Designing a nanobody against the phosphocarrier protein HPr

The target is the phosphocarrier protein HPr from an Acholeplasmataceae bacterium: MRFVVINEKGIHARPAMEIVLYANKFEEEISIEADNRKVDVKSILGLMSLGMYKGQEFTVYVKGPNEEEVMKKIETLLVGNGLAKRI

The starting nanobody, numbered sequentially and not by an antibody scheme, is: QVQLQESGGGLVQAGGSLRLSCAVSGSGQRVKALDWYRQAPGKQRELVASLLSSGDTAYADSVKGRFTITRDNAKNTVYLQMNSLKPEDTAVYYCHAEATGLYDPRRFYKYWGQGTQVTVSS

This is the structural model for those sequences.
């Protein structure tokens, strides 16, 4: 599932920590790929290392028993908090 | 490399308080995040609180307003102050660290403590 960052300040420390906290609720593997770099969303250092700014496109990957349900929950988090929109 | 040692767990009645400690030792890496996780019997491990080297903190919704993560740099120790404890907080609590290489910020390392048991009786 592909997204673009719409938050003016990008995915800085505060939104990154909230994403990591949410992702850690699930047993599924959750990854983000941007600029040919793929990182574990359950890692705060990994997520922040992407340096995602407004207009950055990224792809979310979910793998596991409930991958479709978890993907929708991640989409709702990103879209519902005004961090990204689906493209 | 980094080593983590938890302490301060025990048995406490509901409504009580505990302070967990995590002693951070070792060298050769830059610790950038220190976290507390917990795992209750039969449940998956969950992130409870996180503290970045910047000073930023974040908490799971289930503990917001009750738990506080802090660091004492002089003692190289991270604390989790747990107030208004509930039976649902019963778990093994783990200290966790994320670090970068000393000279390579793109090299990431993760470390776990051995855990300390917290039991909250009703």
């Amino acid at each position: 599932m592909r997204f673009v960052v719409i938050n003016e300040k990008g995915i800085h420390a505060r939104p990154a920590m909230e994403i990591v906290l949410y992702a850690n609720k699930f047993e599924e593997e959750i990854s983000i790929e941007a600029d040919n770099r793929k990182v574990d969303v359950k890692s705060i250092l990994g997520l922040m290392s992407l340096g995602m700014y407004k207009g950055q496109e990224f792809t979310v990957y979910v793998k596991g028993p409930n991958e479709e349900e978890v993907m929708k929950k991640i989409e709702t988090l990103l879209v519902g908090n005004g961090l990204a929109k689906r493209i | 490399q980094v080593q983590l040692q938890e302490s301060g767990g025990g048995l406490v009645q509901a409504g009580g308080s505990l302070r967990l400690s995590c002693a951070v030792s070792g060298s050769g890496q830059r610790v950038k995040a220190l976290d507390w996780y917990r795992q209750a019997p039969g449940k998956q491990r969950e992130l409870v609180a996180s503290l970045l080297s910047s000073g930023d903190t974040a908490y799971a919704d289930s503990v917001k307003g009750r738990f506080t993560i802090t660091r004492d740099n002089a003692k190289n120790t991270v604390y989790l102050q747990m107030n208004s404890l509930k039976p649902e907080d019963t778990a093994v609590y783990y200290c966790h660290a994320e670090a970068t290489g000393l000279y390579d910020p793109r090299r990431f390392y993760k470390y776990w403590g051995q855990g300390t048991q917290v039991t909250v009786s009703s």

All structures and binding effects described here are computed estimates, and only experiments could confirm them.

What does T57S do to the nanobody's CDR2, where the backbone of T57 forms a hydrogen bond with target R14? The variant is a poorer predicted binder, so the starting design remains the current lead. No reliable binding arrangement emerges for it. Serine has the same backbone atoms, but threonine's branched side chain may help hold them in position.

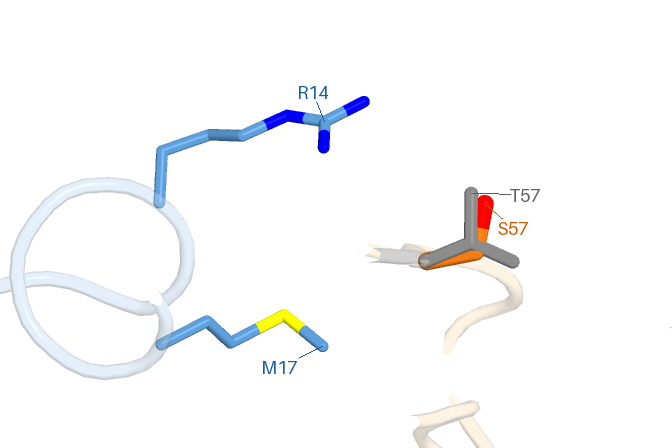
T57S near target R14 and M17, with the old side chain in gray, the new one in orange and target residues in blue. These views use one predicted model apiece and draw its polar contacts as dashes; only those that persist from model to model count as bonds in the text.

How does A33N fare in CDR1, where the alanine only grazes target I44? It comes out ahead in the prediction and becomes the current lead. N33 rests against I44, probably filling space that alanine leaves empty. Binder R106 also no longer lies close to target R37, which may relieve repulsion between positive charges.

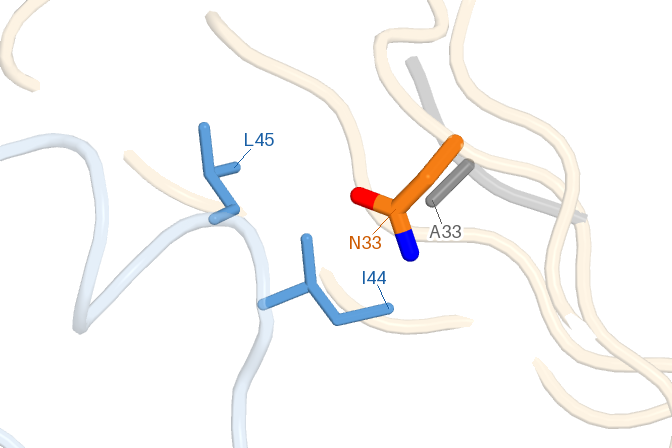
A33N beside target I44 and L45.

In CDR2, L52 lies against target M17 and M48, on separate helices. What follows from L52R? The mutation is expected to reduce affinity sharply and is dropped. The variant cannot be placed on the target with confidence. A charged group may be hard to accommodate among these nonpolar side chains, at least in this version of the binder.

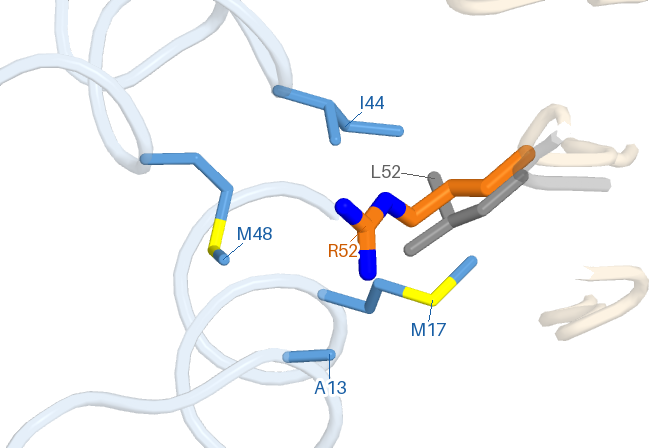
L52R with target A13, M17, I44 and M48.

What about S50N, at a CDR2 serine that just brushes target M17 and I44? The prediction is essentially unchanged, and the current lead keeps S50. The asparagine reaches M17, as does binder D56 in this variant. A polar amide may gain too little from a greasy methionine for the closer fit to matter.

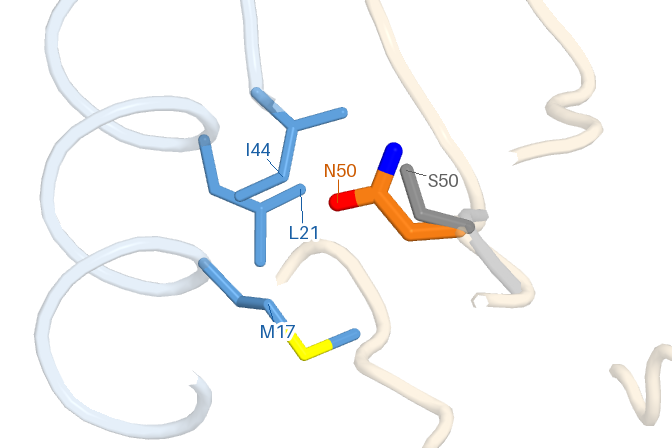
S50N near target M17, L21 and I44.

Binder K32 in CDR1 leans on target L45, while S50 still skims M17 and I44. How does K32M+S50I compare? It is a better predicted binder, and both mutations pass into the current lead. M32 keeps the L45 contact without carrying a charge. I50 settles against target M17 and L21, and framework residue L47 of the binder now reaches target V20. Better burial of nonpolar surface is a plausible reason, though the two mutations' contributions cannot be separated.

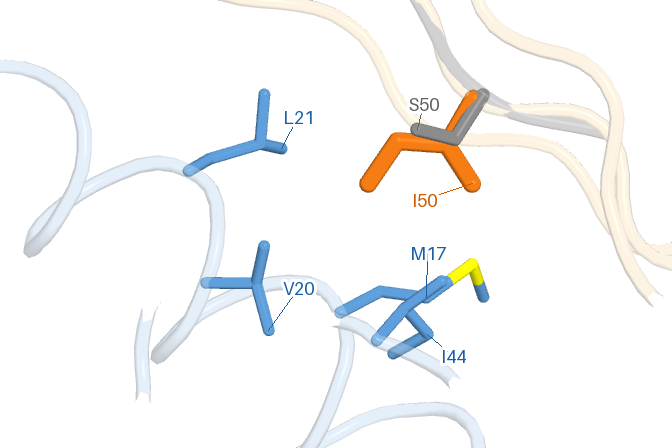
S50I with target M17, V20, L21 and I44.

What happens with Y59E+F108L, given that Y59 in CDR2 hardly meets target L21 and F108 in CDR3 covers target L45 and S49? The variant falls far behind in the prediction and is set aside. E59 remains at the fringe of L21, while L108 holds L45 but loses S49. The smaller leucine may cover this helix less well, and an acid near L21 may add a cost of its own.

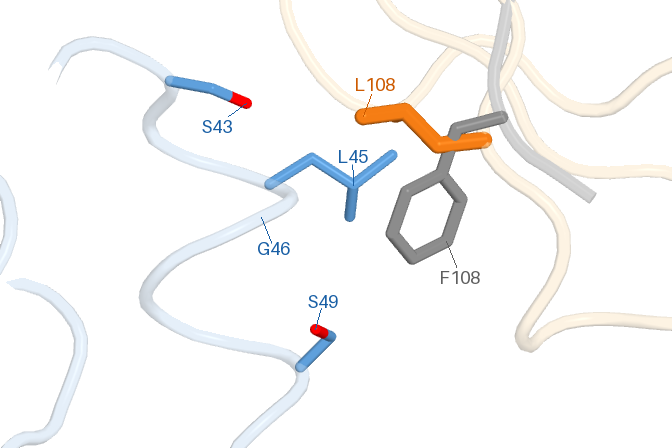
F108L beside target S43, L45, G46 and S49.

Binder L52 now touches target M17 and I44. What is the effect of L52G, which removes its side chain? This is a poorer predicted binder, so leucine stays. G52 has no lasting contact with the target, and a new contact between binder D56 and M17 does not compensate. Glycine probably leaves a gap between the helices and may also loosen the loop.

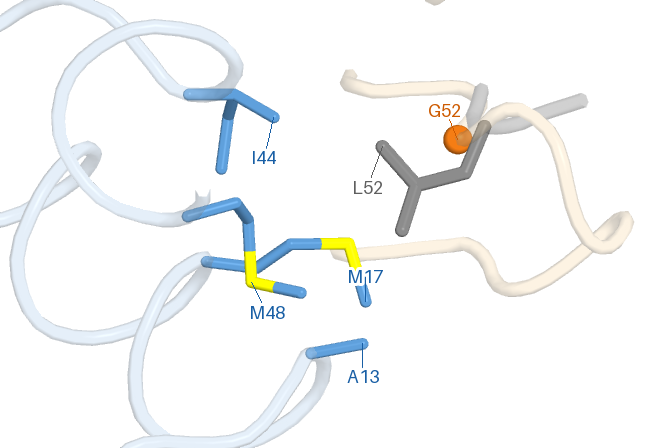
L52G among target A13, M17, I44 and M48.

Where does A58L+T100D land, replacing a CDR2 alanine that sits on target M17 and a CDR3 threonine that sits on target L45? A large drop in affinity is expected, and neither mutation is kept. The modelling finds no dependable complex. Leucine could crowd the M17 helix, or aspartate could be shielded from water by L45 with no partner for its charge.

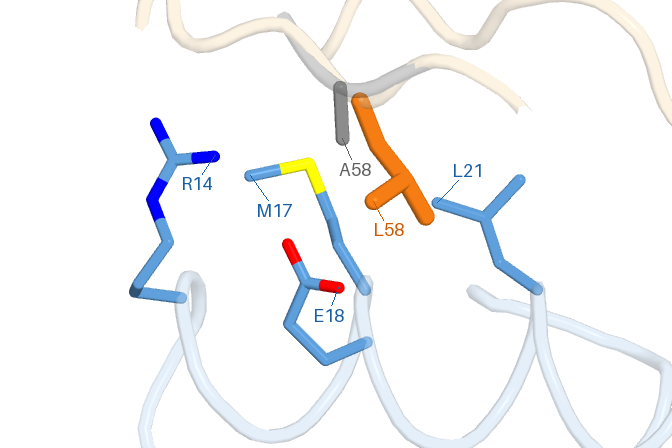
A58L near target R14, M17, E18 and L21, with the variant laid onto the earlier design's pose.

In CDR2, D56 lightly touches target A13, R14 and M17, and Y59 lightly touches L21. What does D56P+Y59F bring? It is a much poorer predicted binder and is discarded. The nanobody docks differently, with P56 against target E18 and F59 grazing target T76. Proline restricts the backbone right beside binder T57 and might disturb its hydrogen bond, although the loss of the tyrosine hydroxyl could also contribute.

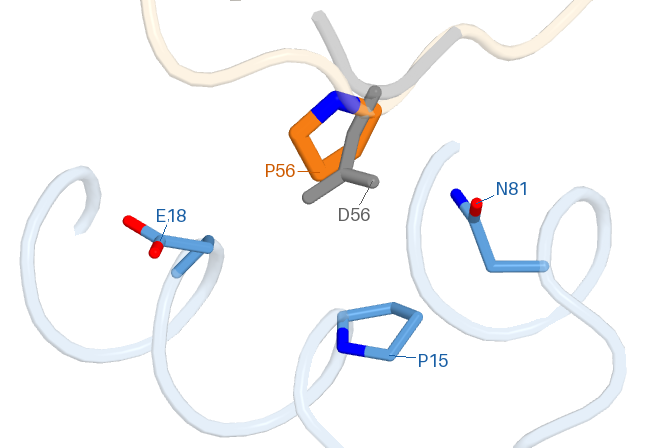
D56P with target P15, E18 and N81, with the old binder laid onto the new pose.

And A99I, at a CDR3 alanine that makes only glancing contact with target L45? It comes out far behind in the prediction, so A99 stays. No trustworthy placement is found, leaving no contacts to explain the result. One possibility is that the branched side chain displaces neighbouring binder E98, which hydrogen-bonds to target S43 and the backbone of I44 and L45.

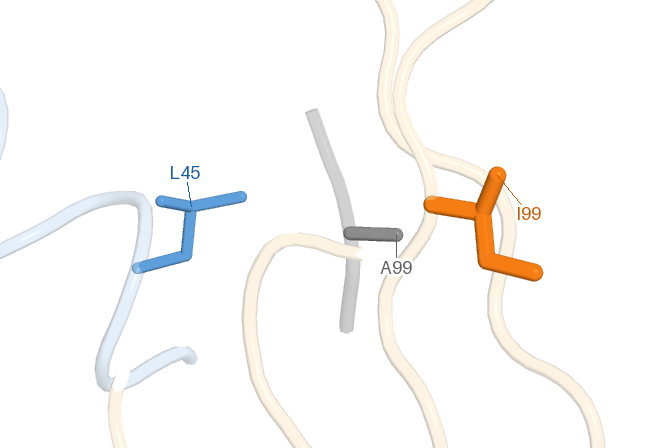
A99I next to target L45.

Binder N33 rests on target I44, and D56 lies at the edge of target A13, R14 and M17. How does N33A+D56S turn out? The pair is expected to reduce affinity greatly and is not adopted. The binder takes up a different position, where A33 meets target Y22 and S56 hydrogen-bonds to target E18. Giving up the I44 contact probably hurts, in keeping with the earlier gain from A33N, but the change at 56 may share the blame.

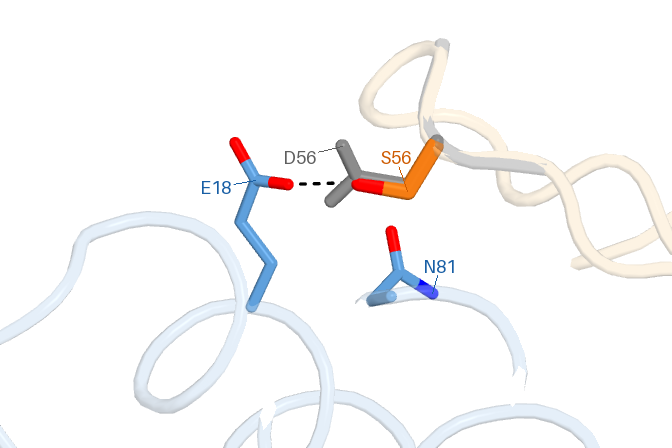
D56S with target E18 and N81, with the old binder laid onto the new pose.

What results from A58V+F108L, where binder A58 contacts target M17 and F108 contacts target L45 and S49? The variant is a poorer predicted binder, and the current lead stands. V58 touches both M17 and L21, while binder I50 trades L21 for V20. L108 again misses S49, and framework Q44 of the binder leaves target E27. The valine seems to redistribute contacts more than add them, while the ring's reach is lost.

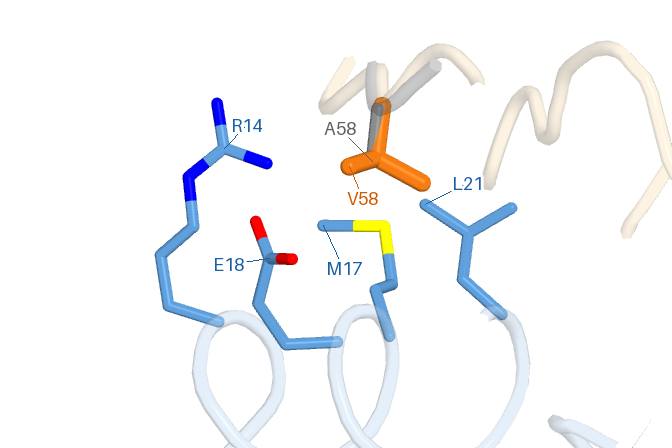
A58V beside target R14, M17, E18 and L21.

How does CDR2 respond to L52Y+D56Y, with L52 on target M17 and I44 and D56 skirting A13, R14 and M17? The prediction puts this variant far behind, and it goes no further. Y52 lies on target I44 and M48, and Y56 on A13 and M17. However, binder T57 loses its backbone hydrogen bond to R14, and binder L47 loses V20. The bulky rings may make their own contacts by pushing the rest of the interface out of place.

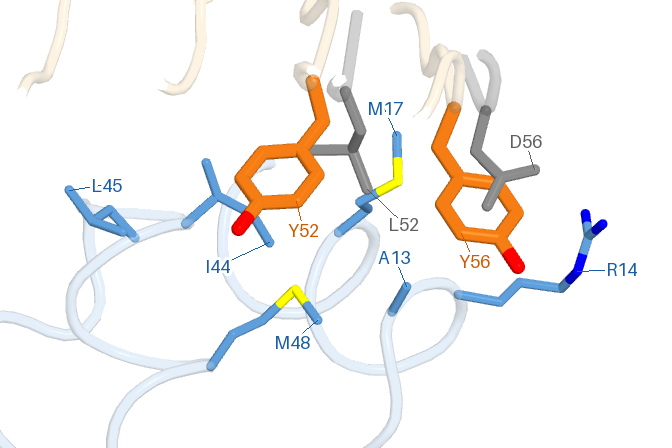
L52Y+D56Y among target A13, R14, M17, I44, L45 and M48.

What comes of L52R+S54E, which changes the leucine on target M17 and I44 along with a CDR2 serine that has no stable target contact? This variant is expected to enhance affinity and becomes the current lead. R52 spans target A13, M17 and I44, while E54 stays clear of the target. Binder I50 gains V20, and D56 closes on M17. Arginine's long hydrocarbon stem can do a leucine's job, and E54 may balance its charge. L52R alone fared very poorly, but that was before K32M+S50I, so either E54 or those changed surroundings could explain the difference.

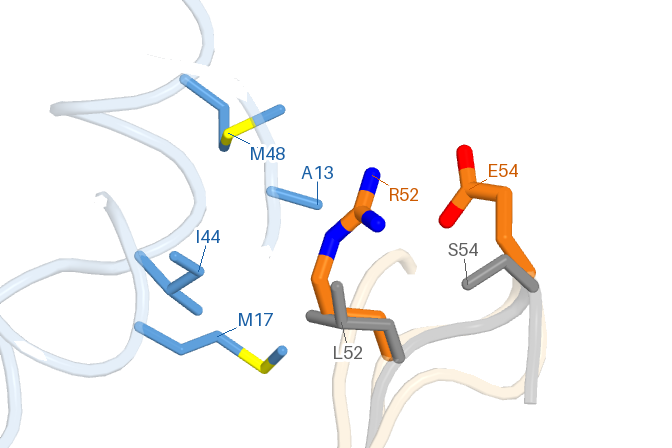
L52R+S54E with target A13, M17, I44 and M48.

Binder I50 now spans target M17, V20 and L21, while A99 just grazes L45. What does I50V+A99M do? It comes out behind in the prediction and is left out. V50 retains only M17, M99 gets no firmer hold on L45, and binder F108 loses a contact with target G46. Valine is probably too short to cover the helix face, and methionine adds bulk with no visible return.

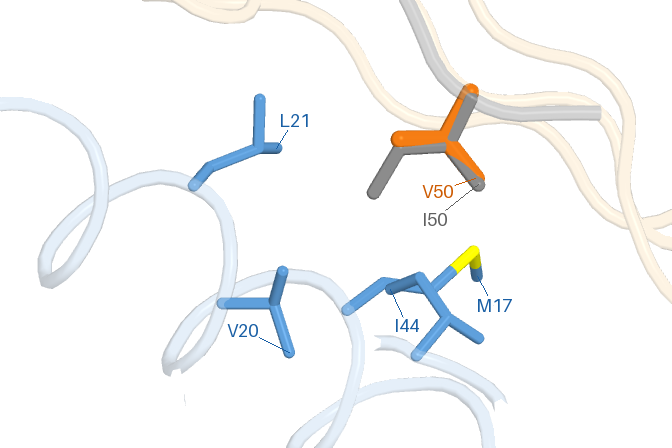
I50V against target M17, V20, L21 and I44.

What if I50N+T100E replaces that same isoleucine on target M17, V20 and L21, together with the threonine on target L45? The result is a far poorer predicted binder, and the current lead is unchanged. No convincing complex is obtained. Asparagine was only about as good as serine at 50, so it probably forfeits what isoleucine offers. An acid beside L45 is also suspect, though neither acid at 100 was tried alone.

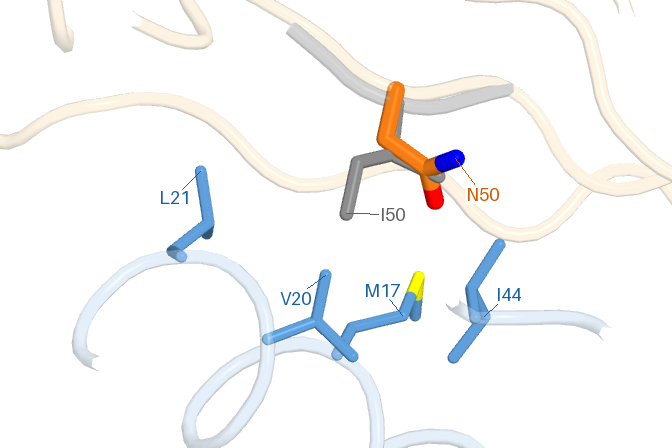
I50N near target M17, V20, L21 and I44, with the variant laid onto the earlier design's pose.

Binder R52 lies across target A13, M17 and I44, and F108 across L45, G46 and S49. How does R52L+F108V compare? It is expected to reduce affinity and is not carried forward. L52 loses A13, and V108 keeps only L45. Binder I50 also slips off V20, and D56 off M17. Both replacements have less reach, and either could account for the decline.

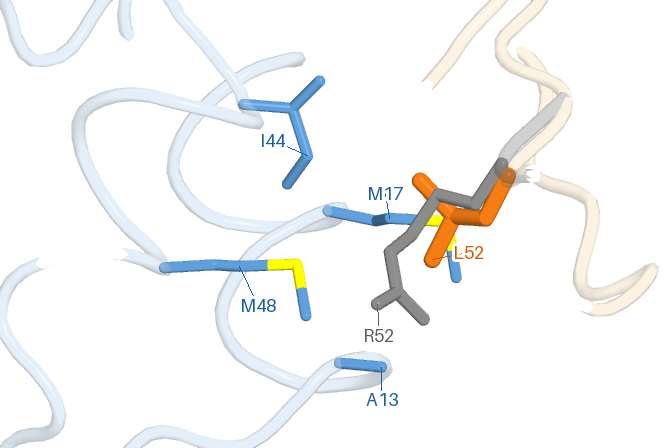
R52L with target A13, M17, I44 and M48.

The best design overall is K32M+A33N+S50I+L52R+S54E, a far better predicted binder than the starting nanobody, with a confidently modelled interface: QVQLQESGGGLVQAGGSLRLSCAVSGSGQRVMNLDWYRQAPGKQRELVAILRSEGDTAYADSVKGRFTITRDNAKNTVYLQMNSLKPEDTAVYYCHAEATGLYDPRRFYKYWGQGTQVTVSS

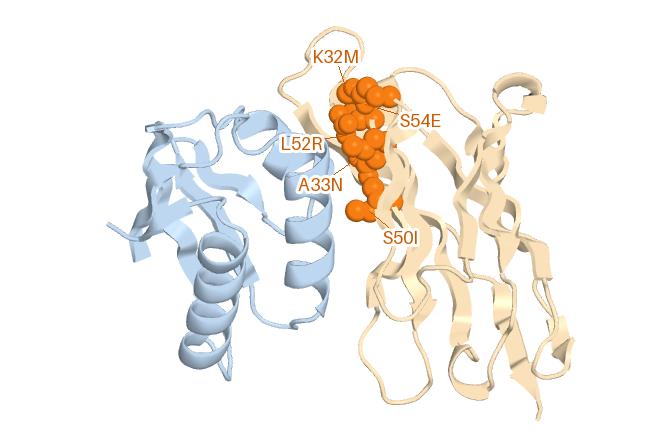
The whole final complex, with the target in pale blue, the binder in pale orange and the side chains that differ from the start as orange spheres.

The predictions favor a binder that covers two largely nonpolar helical patches on HPr. On the one bearing target M17, V20 and L21, they favor binder L47, a hydrophobic residue with isoleucine's reach at 50, and a small alanine at 58. Position 52 bridges to target I44 and appears to need a substantial side chain. Leucine serves, and arginine comes out ahead only in the company of E54, M32 and I50. On the other patch, binder N33 meets I44, M32 and T100 meet L45, and the ring of F108 extends over L45, G46 and S49.

Polar contacts frame this core. Binder T57 bonds through its backbone to target R14, and even serine there fares worse. Binder E98 bonds to target S43 and the backbone of I44 and L45, and binder K110 forms a salt bridge with target D40, although neither of these binder residues was varied.

The predictions disfavor glycine at 52 and isoleucine at 99. They also count against smaller residues at 108, larger ones at 58, acids at 100 and replacing D56 or Y59, but those mutations were tried only in pairs, so the evidence is weaker. In general, they favor filling nonpolar gaps while leaving the existing hydrogen bonds and docking position intact.